# Mutational analysis of a minibinder against a DUF1659 domain-containing protein

The target is a bacterial DUF1659 domain-containing protein.

Target sequence: MALMTQRINSTLKLDFETGVDELGQPVYKTKSFRNVRTEATAEALYAVAEKLESLQQYPLYEVTRDDESSIVHIQD

Starting binder sequence: GEAEARLKSIADALAAALAVREYRDENGNLVYQISNDADSPLSELAAALSEQLDRSKVRVERDGNTLTIYFQ

This is the structural model for those sequences.
Amino acid sequence: MALMTQRINSTLKLDFETGVDELGQPVYKTKSFRNVRTEATAEALYAVAEKLESLQQYPLYEVTRDDESSIVHIQD
Amino acid sequence: GEAEARLKSIADALAAALAVREYRDENGNLVYQISNDADSPLSELAAALSEQLDRSKVRVERDGNTLTIYFQ
């Protein structure tokens, strides 16, 4: 009996800095691609983020991969 | 041109990260079909690309949550 984790869903989150609030704190807008390929590399995901940044005016602040995984039994 | 090369670079990046179908249509045009959720940034991407392209060389279509890019 073997246990392993399997990534079953991935979301790519892009935070763009869109301004500052009345206290001078940065304001972010998050754009999300849900259901991205679970096998996508960090390089592939970051490339998407950079392309989206290039198509609009706000600077990209942060790129996050949010993953959901199952823990499964592997049977012979 | 540069706009078309930029779009190809974007399509390749999307293909590495999203569910993408790549094929040639009946006229030999390279086609990328990219699918994601209805509320994803694909609508925003489609609008931005449509504004920037020479439509005699590249066409972008949206049908629900599918973005189709033709390289003519």
């Amino acid at each position: 009996m073997a246990l392993m984790t399997q990534r079953i869903n991935s979301t790519l989150k892009l935070d763009f800095e869109t301004g500052v609030d009345e206290l001078g704190q940065p304001v972010y807008k998050t754009k999300s691609f849900r259901n991205v390929r679970t096998e996508a590399t960090a390089e592939a995901l970051y490339a998407v983020a950079e392309k989206l940044e290039s198509l609009q005016q706000y600077p990209l602040y942060e790129v996050t991969r949010d993953d959901e995984s199952s823990i499964v039994h592997i049977q012979d | 041109g540069e706009a078309e090369a930029r779009l190809k670079s974007i399509a390749d990046a999307l293909a590495a990260a999203l569910a993408v179908r790549e094929y040639r249509d009946e006229n030999g045009n390279l086609v990328y079909q990219i699918s994601n959720d209805a509320d994803s940034p694909l609508s925003e991407l489609a609008a931005a690309l449509s504004e920037q392209l020479d439509r005699s060389k590249v066409r972008v279509e949206r049908d629900g949550n599918t973005l189709t890019i033709y390289f003519q």

Every structure and every effect on binding described here is predicted by computation rather than measured.

## The nonpolar contacts and their polar rim

The first variant combines the binder mutations Ile10Tyr and Leu18Glu, and it comes out far behind the starting design in the prediction. Ile10, in the first helix, originally rests against target Lys51 and Leu55, while Leu18, in the following loop, covers target Phe33 and Val36. The variant cannot be placed reliably on the target. A bulky ring may crowd the first site and a carboxylate would be costly to bury at the second, but the two effects cannot be separated. The starting sequence remains the working design.

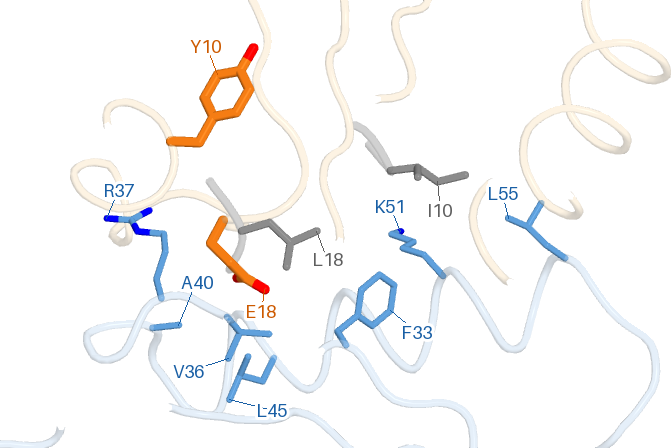
Leu18Glu and Ile10Tyr are laid onto the earlier pose near target Phe33, Val36, Lys51 and Leu55, with old side chains gray, new ones orange and target residues blue. These views use one predicted model apiece and draw its polar contacts as dashes; a bond that most other predictions lack is treated as absent in the text.

Pairing Ser9Thr with Leu42Lys also puts the binder far behind in the prediction. In the working design, Ser9 of the first helix hydrogen-bonds to target Lys51, and Leu42 of the second lies against target Phe33. No dependable complex emerges after the change. Lysine seems a poor substitute for leucine beside this nonpolar residue, although the branched threonine could also disturb its helix.

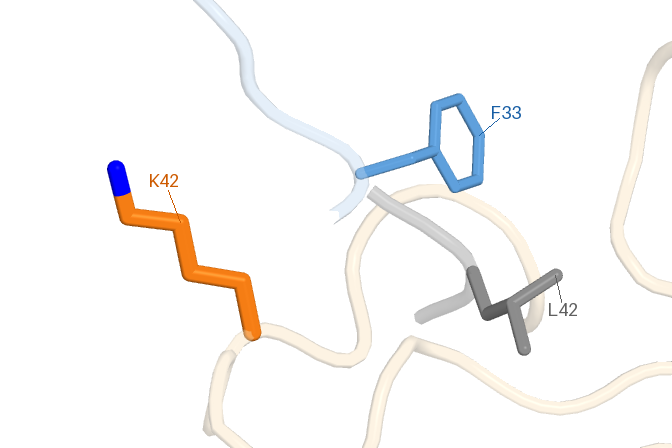
Leu42Lys is superimposed on the earlier pose beside target Phe33.

With Ala13Glu and Leu18Ala, the variant falls behind the working design. Ala13, in the binder's first helix, fits against target Ala47 and Val48, where a longer, charged side chain is probably hard to accommodate. Shortening binder Leu18 would meanwhile leave target Phe33 and Val36 less covered. Either could be responsible, and the predicted arrangement is too uncertain to reveal new contacts.

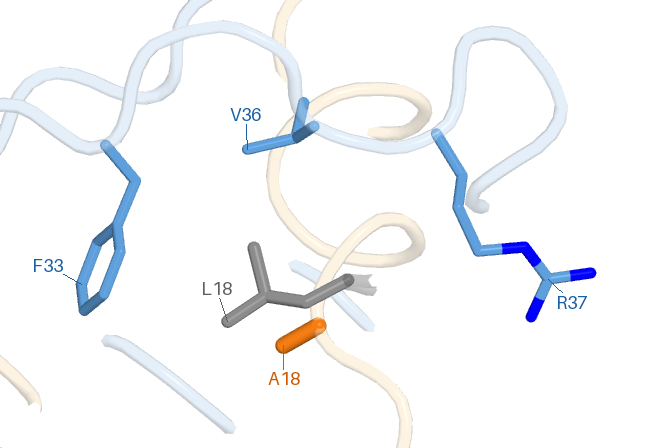
Leu18Ala is laid onto the earlier pose with target Phe33, Val36 and Arg37.

Arg6Lys together with Asp37His comes out about level with the working design. Arg6, in the first helix, hydrogen-bonds to both the side chain and the backbone of target Ser54, whereas lysine only grazes target Ser54 and Leu55. The binder loop residue Asp37 forms a salt bridge with target Arg34 and a hydrogen bond with target Asn35. Histidine gives these up but still lies against Arg34, and it hydrogen-bonds to the side chain and backbone of target Ser32. Nearby, binder Asn36 gains contact with target Phe33, and binder Pro41 loses contact with target Ser32. Both mutations may be tolerated, or their effects may cancel; neither is kept.

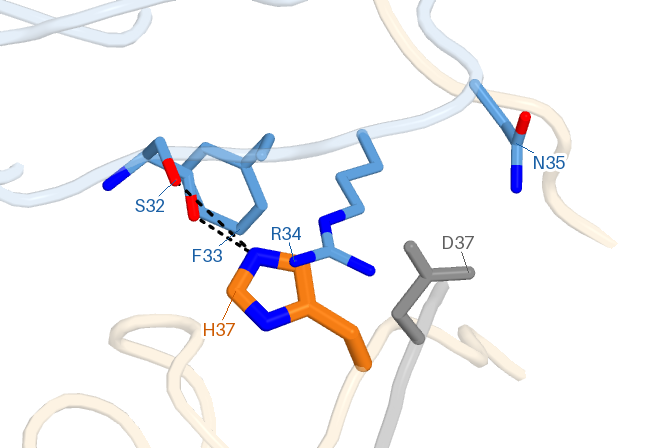
Asp37His is shown with target Ser32, Phe33, Arg34 and Asn35.

## The faces of the binder helices

Arg6Met alone comes out behind in the prediction. Methionine has much of arginine's length, but lacks its charge and cannot donate hydrogen bonds to target Ser54. The variant has no well-defined position on the target, and the result suggests that length alone is insufficient here.

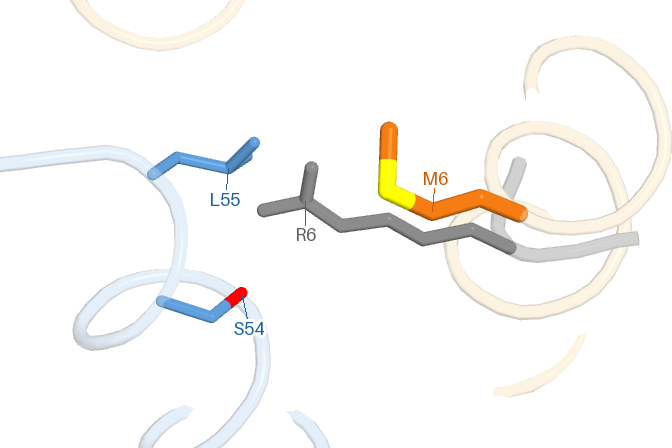
Arg6Met appears beside target Ser54 and Leu55.

The mutation Ser9Pro leaves the design far behind. It removes the hydroxyl that bonds to target Lys51, and no trustworthy binding geometry is predicted. Proline also lacks the backbone amide hydrogen needed within a helix, so it may distort the segment that presents binder Arg6, Ile10 and Ala13 to the target.

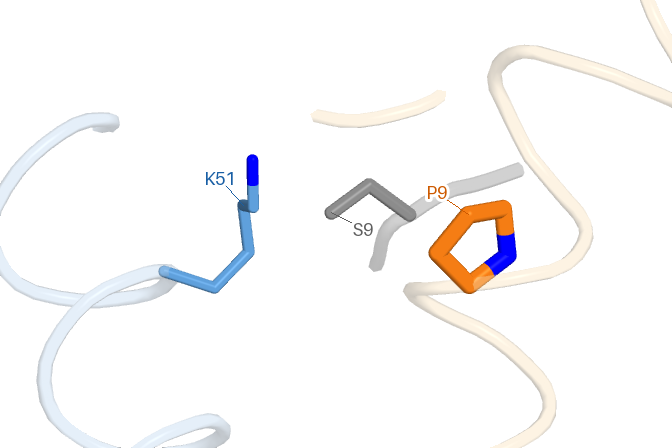
Ser9Pro is shown next to target Lys51.

For Leu42Gln, the prediction again places the variant far behind. Leucine's contact with target Phe33 has no identifiable replacement, since the complex is poorly determined. This mutation isolates a position previously changed only in a pair. Glutamine is uncharged and close to leucine in size, so lost hydrophobicity is the likely cause, a reading that also fits the lysine variant.

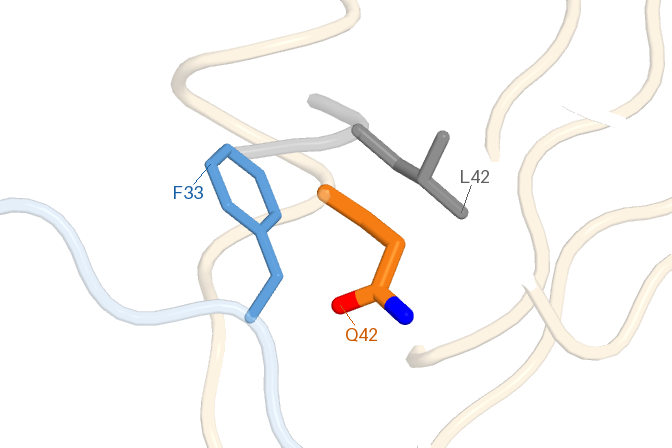
Leu42Gln is drawn with target Phe33.

Leu14Ala ends up behind the working design. Leu14 reaches from the binder's first helix to target Val48, and the shortened variant finds no convincing placement. Because alanine generally suits helices, a gap in the nonpolar packing is a more plausible explanation than a loss of helical preference.

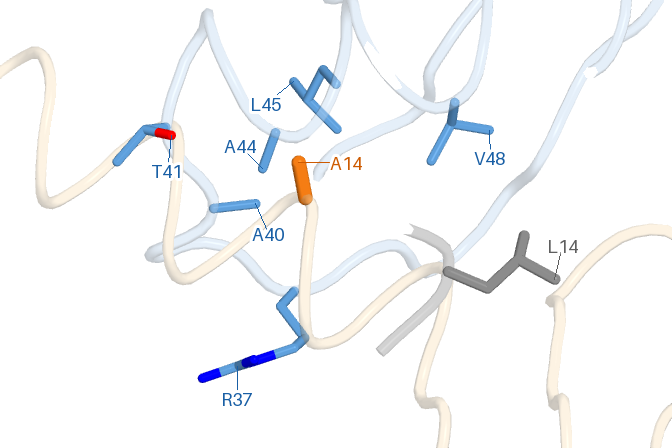
Leu14Ala is overlaid on the earlier pose near target Ala40, Ala44, Leu45 and Val48.

The Arg6Gln variant comes out far behind in the prediction. Glutamine could in principle hydrogen-bond to target Ser54 as arginine does, but no reliable complex is obtained. Hydrogen-bonding capacity alone therefore seems inadequate. Taken with the lysine and methionine variants, the result points to a preference for a long, positively charged side chain at binder position 6.

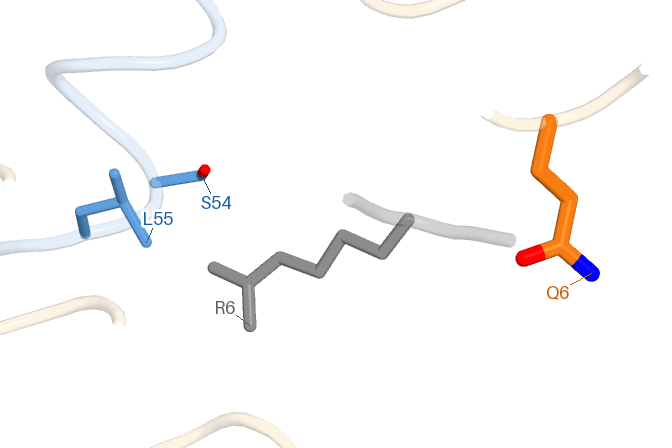
Arg6Gln is laid onto the earlier pose beside target Ser54 and Leu55.

Combining Ile10Phe and Leu49Met sets the variant behind the working design. The original residues converge on target Leu55 from the first and second binder helices, and Ile10 also touches target Lys51. Both replacements are hydrophobic, yet the binder's placement becomes uncertain. Shape probably matters at this patch as well, although neither mutation can be singled out.

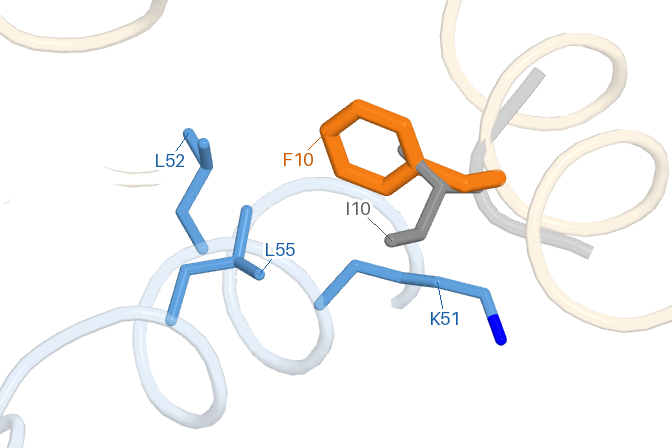
Ile10Phe is shown among target Lys51, Leu52 and Leu55.

A variant carrying Arg6Tyr and Asn36Val falls far behind. It replaces the arginine that bonds to target Ser54 and the loop asparagine that bonds to the backbone of target Arg34, and its own contacts cannot be assigned. Tyrosine lacks the positive charge and valine has no polar side-chain group, so two separate polar attachments may be weakened together.

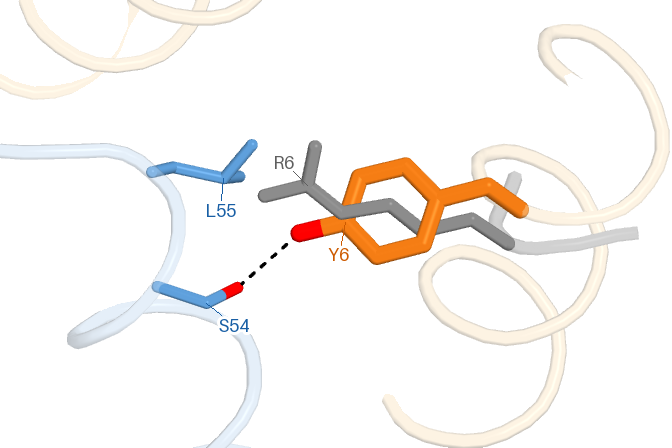
Arg6Tyr appears with target Ser54 and Leu55.

Ser9Trp likewise comes out far behind in the prediction. A large indole replaces the small hydroxyl group that engages target Lys51, and the model settles on no clear complex. Crowding is a reasonable inference. Threonine, proline and tryptophan could each disrupt the close fit of serine in a different way, and the working design is still the starting sequence.

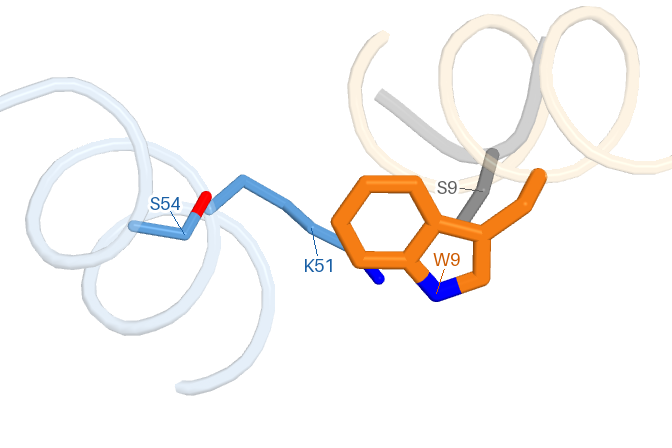
Ser9Trp is superimposed on the earlier pose near target Lys51 and Ser54.

## Around target Phe33, Arg34 and Asn35

The binder mutations Asn36Asp and Leu45Ile together come out ahead in the prediction. Where Asn36 bonds only to the backbone of target Arg34, Asp36 bonds to the backbones of target Arg34 and Asn35 and lies against both residues and Phe33. In the second binder helix, Ile45 retains leucine's contacts with target Leu52 and Leu55 and also reaches Phe33.

Elsewhere, the backbones of binder Ala19 and Ser35 gain hydrogen bonds to target Asn35, and binder Pro41 meets target Leu52, while binder Asp37 loses its bond to Asn35. A carboxylate is well suited to accepting bonds from successive backbone amides, and isoleucine's branching may fill the space beside Phe33 better. The gain belongs to the pair, and both mutations enter the working design.

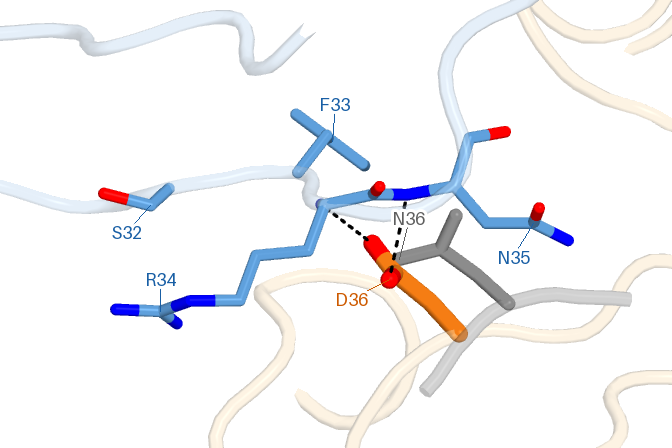
Asn36Asp is shown with target Ser32, Phe33, Arg34 and Asn35.

Against this new working design, Ala19Gly with Asp37Thr comes out far behind. Both positions lie in binder loops: Ala19 makes a backbone-to-backbone hydrogen bond with target Asn35, and Asp37 rests against target Arg34 in a salt bridge. The variant's binding mode is unresolved. Glycine may loosen its loop, and the branched threonine may fit poorly. Lost charge alone is a doubtful explanation, since the earlier variant containing His37 stays level without that salt bridge.

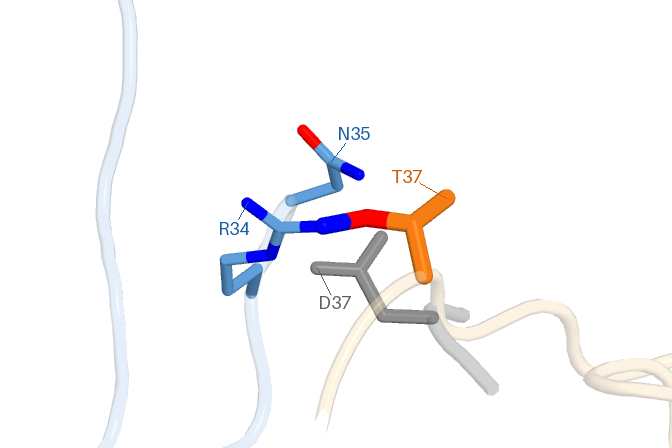
Asp37Thr is drawn beside target Arg34 and Asn35.

## The periphery and the contacts at target Arg37

Glu22Arg moves the design ahead in the prediction. Position 22 lies in the binder's first strand, and neither side chain makes a persistent contact with the target. Binder Asp36 and Asp37 gain hydrogen bonds to target Asn35, the backbones of binder Ala19 and Ser35 lose theirs, and Asp36 no longer packs against target Arg34. These exchanges do not clearly explain the gain, which could reflect altered charge balance or an effect on the binder's fold. Arg22 is carried forward.

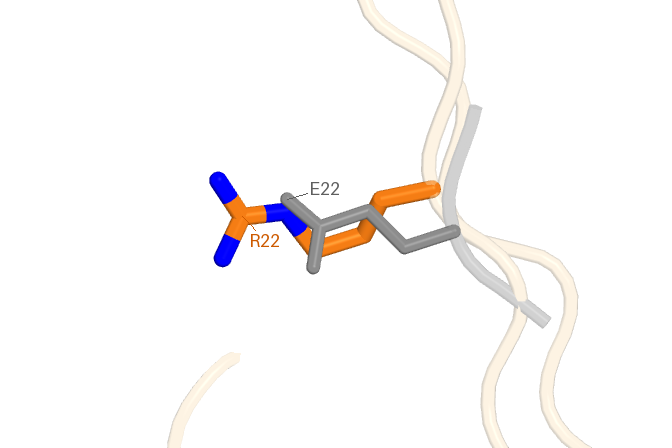
Glu22Arg is shown with no target residue close enough to be drawn.

When Arg6Leu is combined with Ala17Lys, the variant drops far behind the updated working design. Leucine cannot reproduce the bond from Arg6 to the backbone of target Ser54. Ala17, at the end of the first binder helix, bonds backbone to backbone with target Arg37, and lysine would bring bulk and a like charge to this close approach. Without a credible pose, either remains a possible cause.

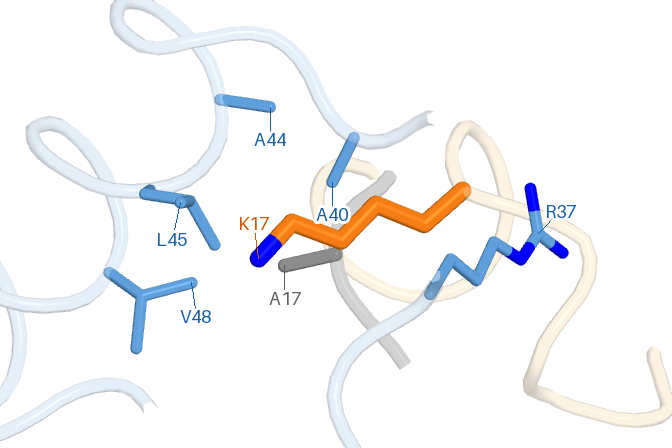
Ala17Lys is overlaid on the earlier pose near target Arg37, Ala40, Ala44, Leu45 and Val48.

The prediction puts Ala38Pro behind the working design. Neither alanine nor proline holds a steady target contact at this binder loop position, so contacts do not account for the result. Proline may restrict the loop that carries binder Asp36 and Asp37.

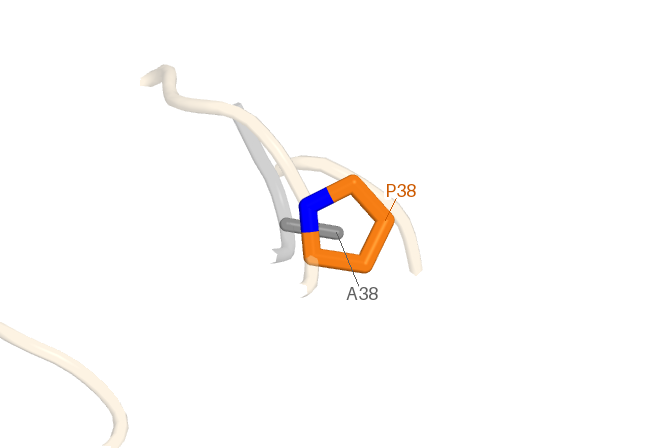
Ala38Pro appears without any target residue in drawing range.

Ala15Met comes out far behind. At this position in the first binder helix, both residues only brush target Arg37. Around target Asn35, binder Asp36 and Asp37 lose hydrogen bonds, the backbones of binder Ala19 and Ser35 regain them, and Asp36 gains a packing contact. This rearrangement offers no clear reason for so large a setback.

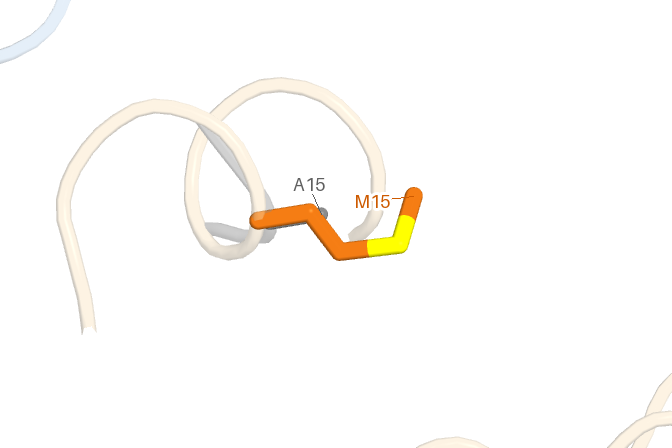
Ala15Met is shown with no target residue near enough to include.

Glu26Lys and Arg62Ala jointly come out ahead in the prediction. They lie in a binder loop and the third strand, respectively, and neither position engages the target consistently before or after mutation. The backbone of binder Ala15 gains a hydrogen bond to target Arg37, and binder Gln52 gains one to the backbone of target Leu55. Binder Asp36 and Asp37 each lose a bond to target Asn35, and Asp37 loses its salt bridge with target Arg34. The benefit is presumably indirect and cannot be assigned to either mutation. Both are kept.

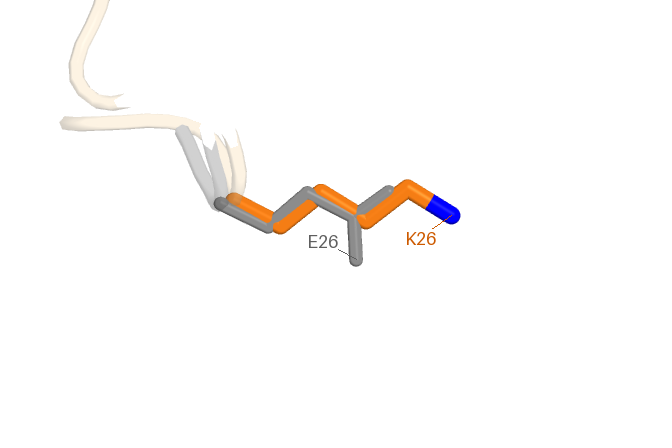
Glu26Lys is shown with no target residue close enough to appear.

## The interface as a whole

The best design carries Glu22Arg, Glu26Lys, Asn36Asp, Leu45Ile and Arg62Ala. It comes out far ahead of the starting design in the prediction, and its interface is modelled with confidence.

Final binder sequence: GEAEARLKSIADALAAALAVRRYRDKNGNLVYQISDDADSPLSEIAAALSEQLDRSKVRVEADGNTLTIYFQ

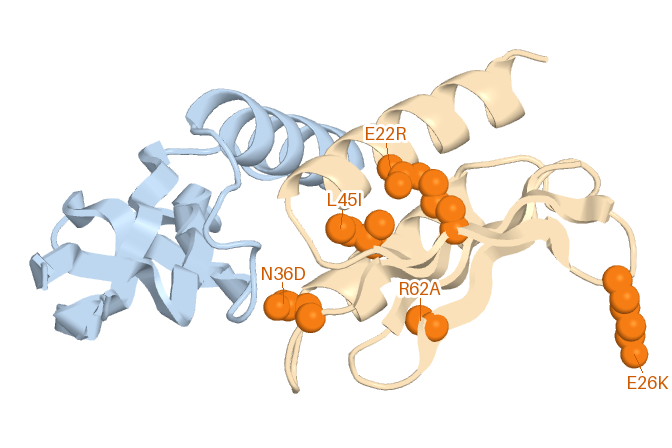
The final complex is shown with the target pale blue, the binder pale orange and the side chains that differ from the start as orange spheres.

The predictions favor closely fitting aliphatic side chains over the target's nonpolar surface. Binder Leu18, Leu42 and Ile45, joined by Pro41, surround target Phe33. Binder Ile10, Ile45, Ala48 and Leu49 cover target Leu55, while binder Ala13 and Leu14 meet target Ala47 and Val48, respectively. Single mutations give the clearest support for a nonpolar residue at binder position 42 and one larger than alanine at position 14.

Around this core, the favored binder has a long, positive side chain at position 6 facing target Ser54, a small serine at position 9 facing target Lys51, and an aspartate at position 36, tested only alongside Ile45, facing the backbones of target Arg34 and Asn35. Binder alanines 15 to 17 hold target Arg37 through their backbones, and binder Glu44 forms a salt bridge with target Lys31 that no variant tests.

The predictions disfavor polar or aromatic replacements in the core, uncharged residues at binder position 6, bulk at positions 9, 15 and possibly 17, and proline at positions 9 and 38, although some of this evidence comes from paired mutations. Away from the contact surface, they favor two variants that each replace a binder glutamate with a basic residue, for reasons the modelled contacts leave open.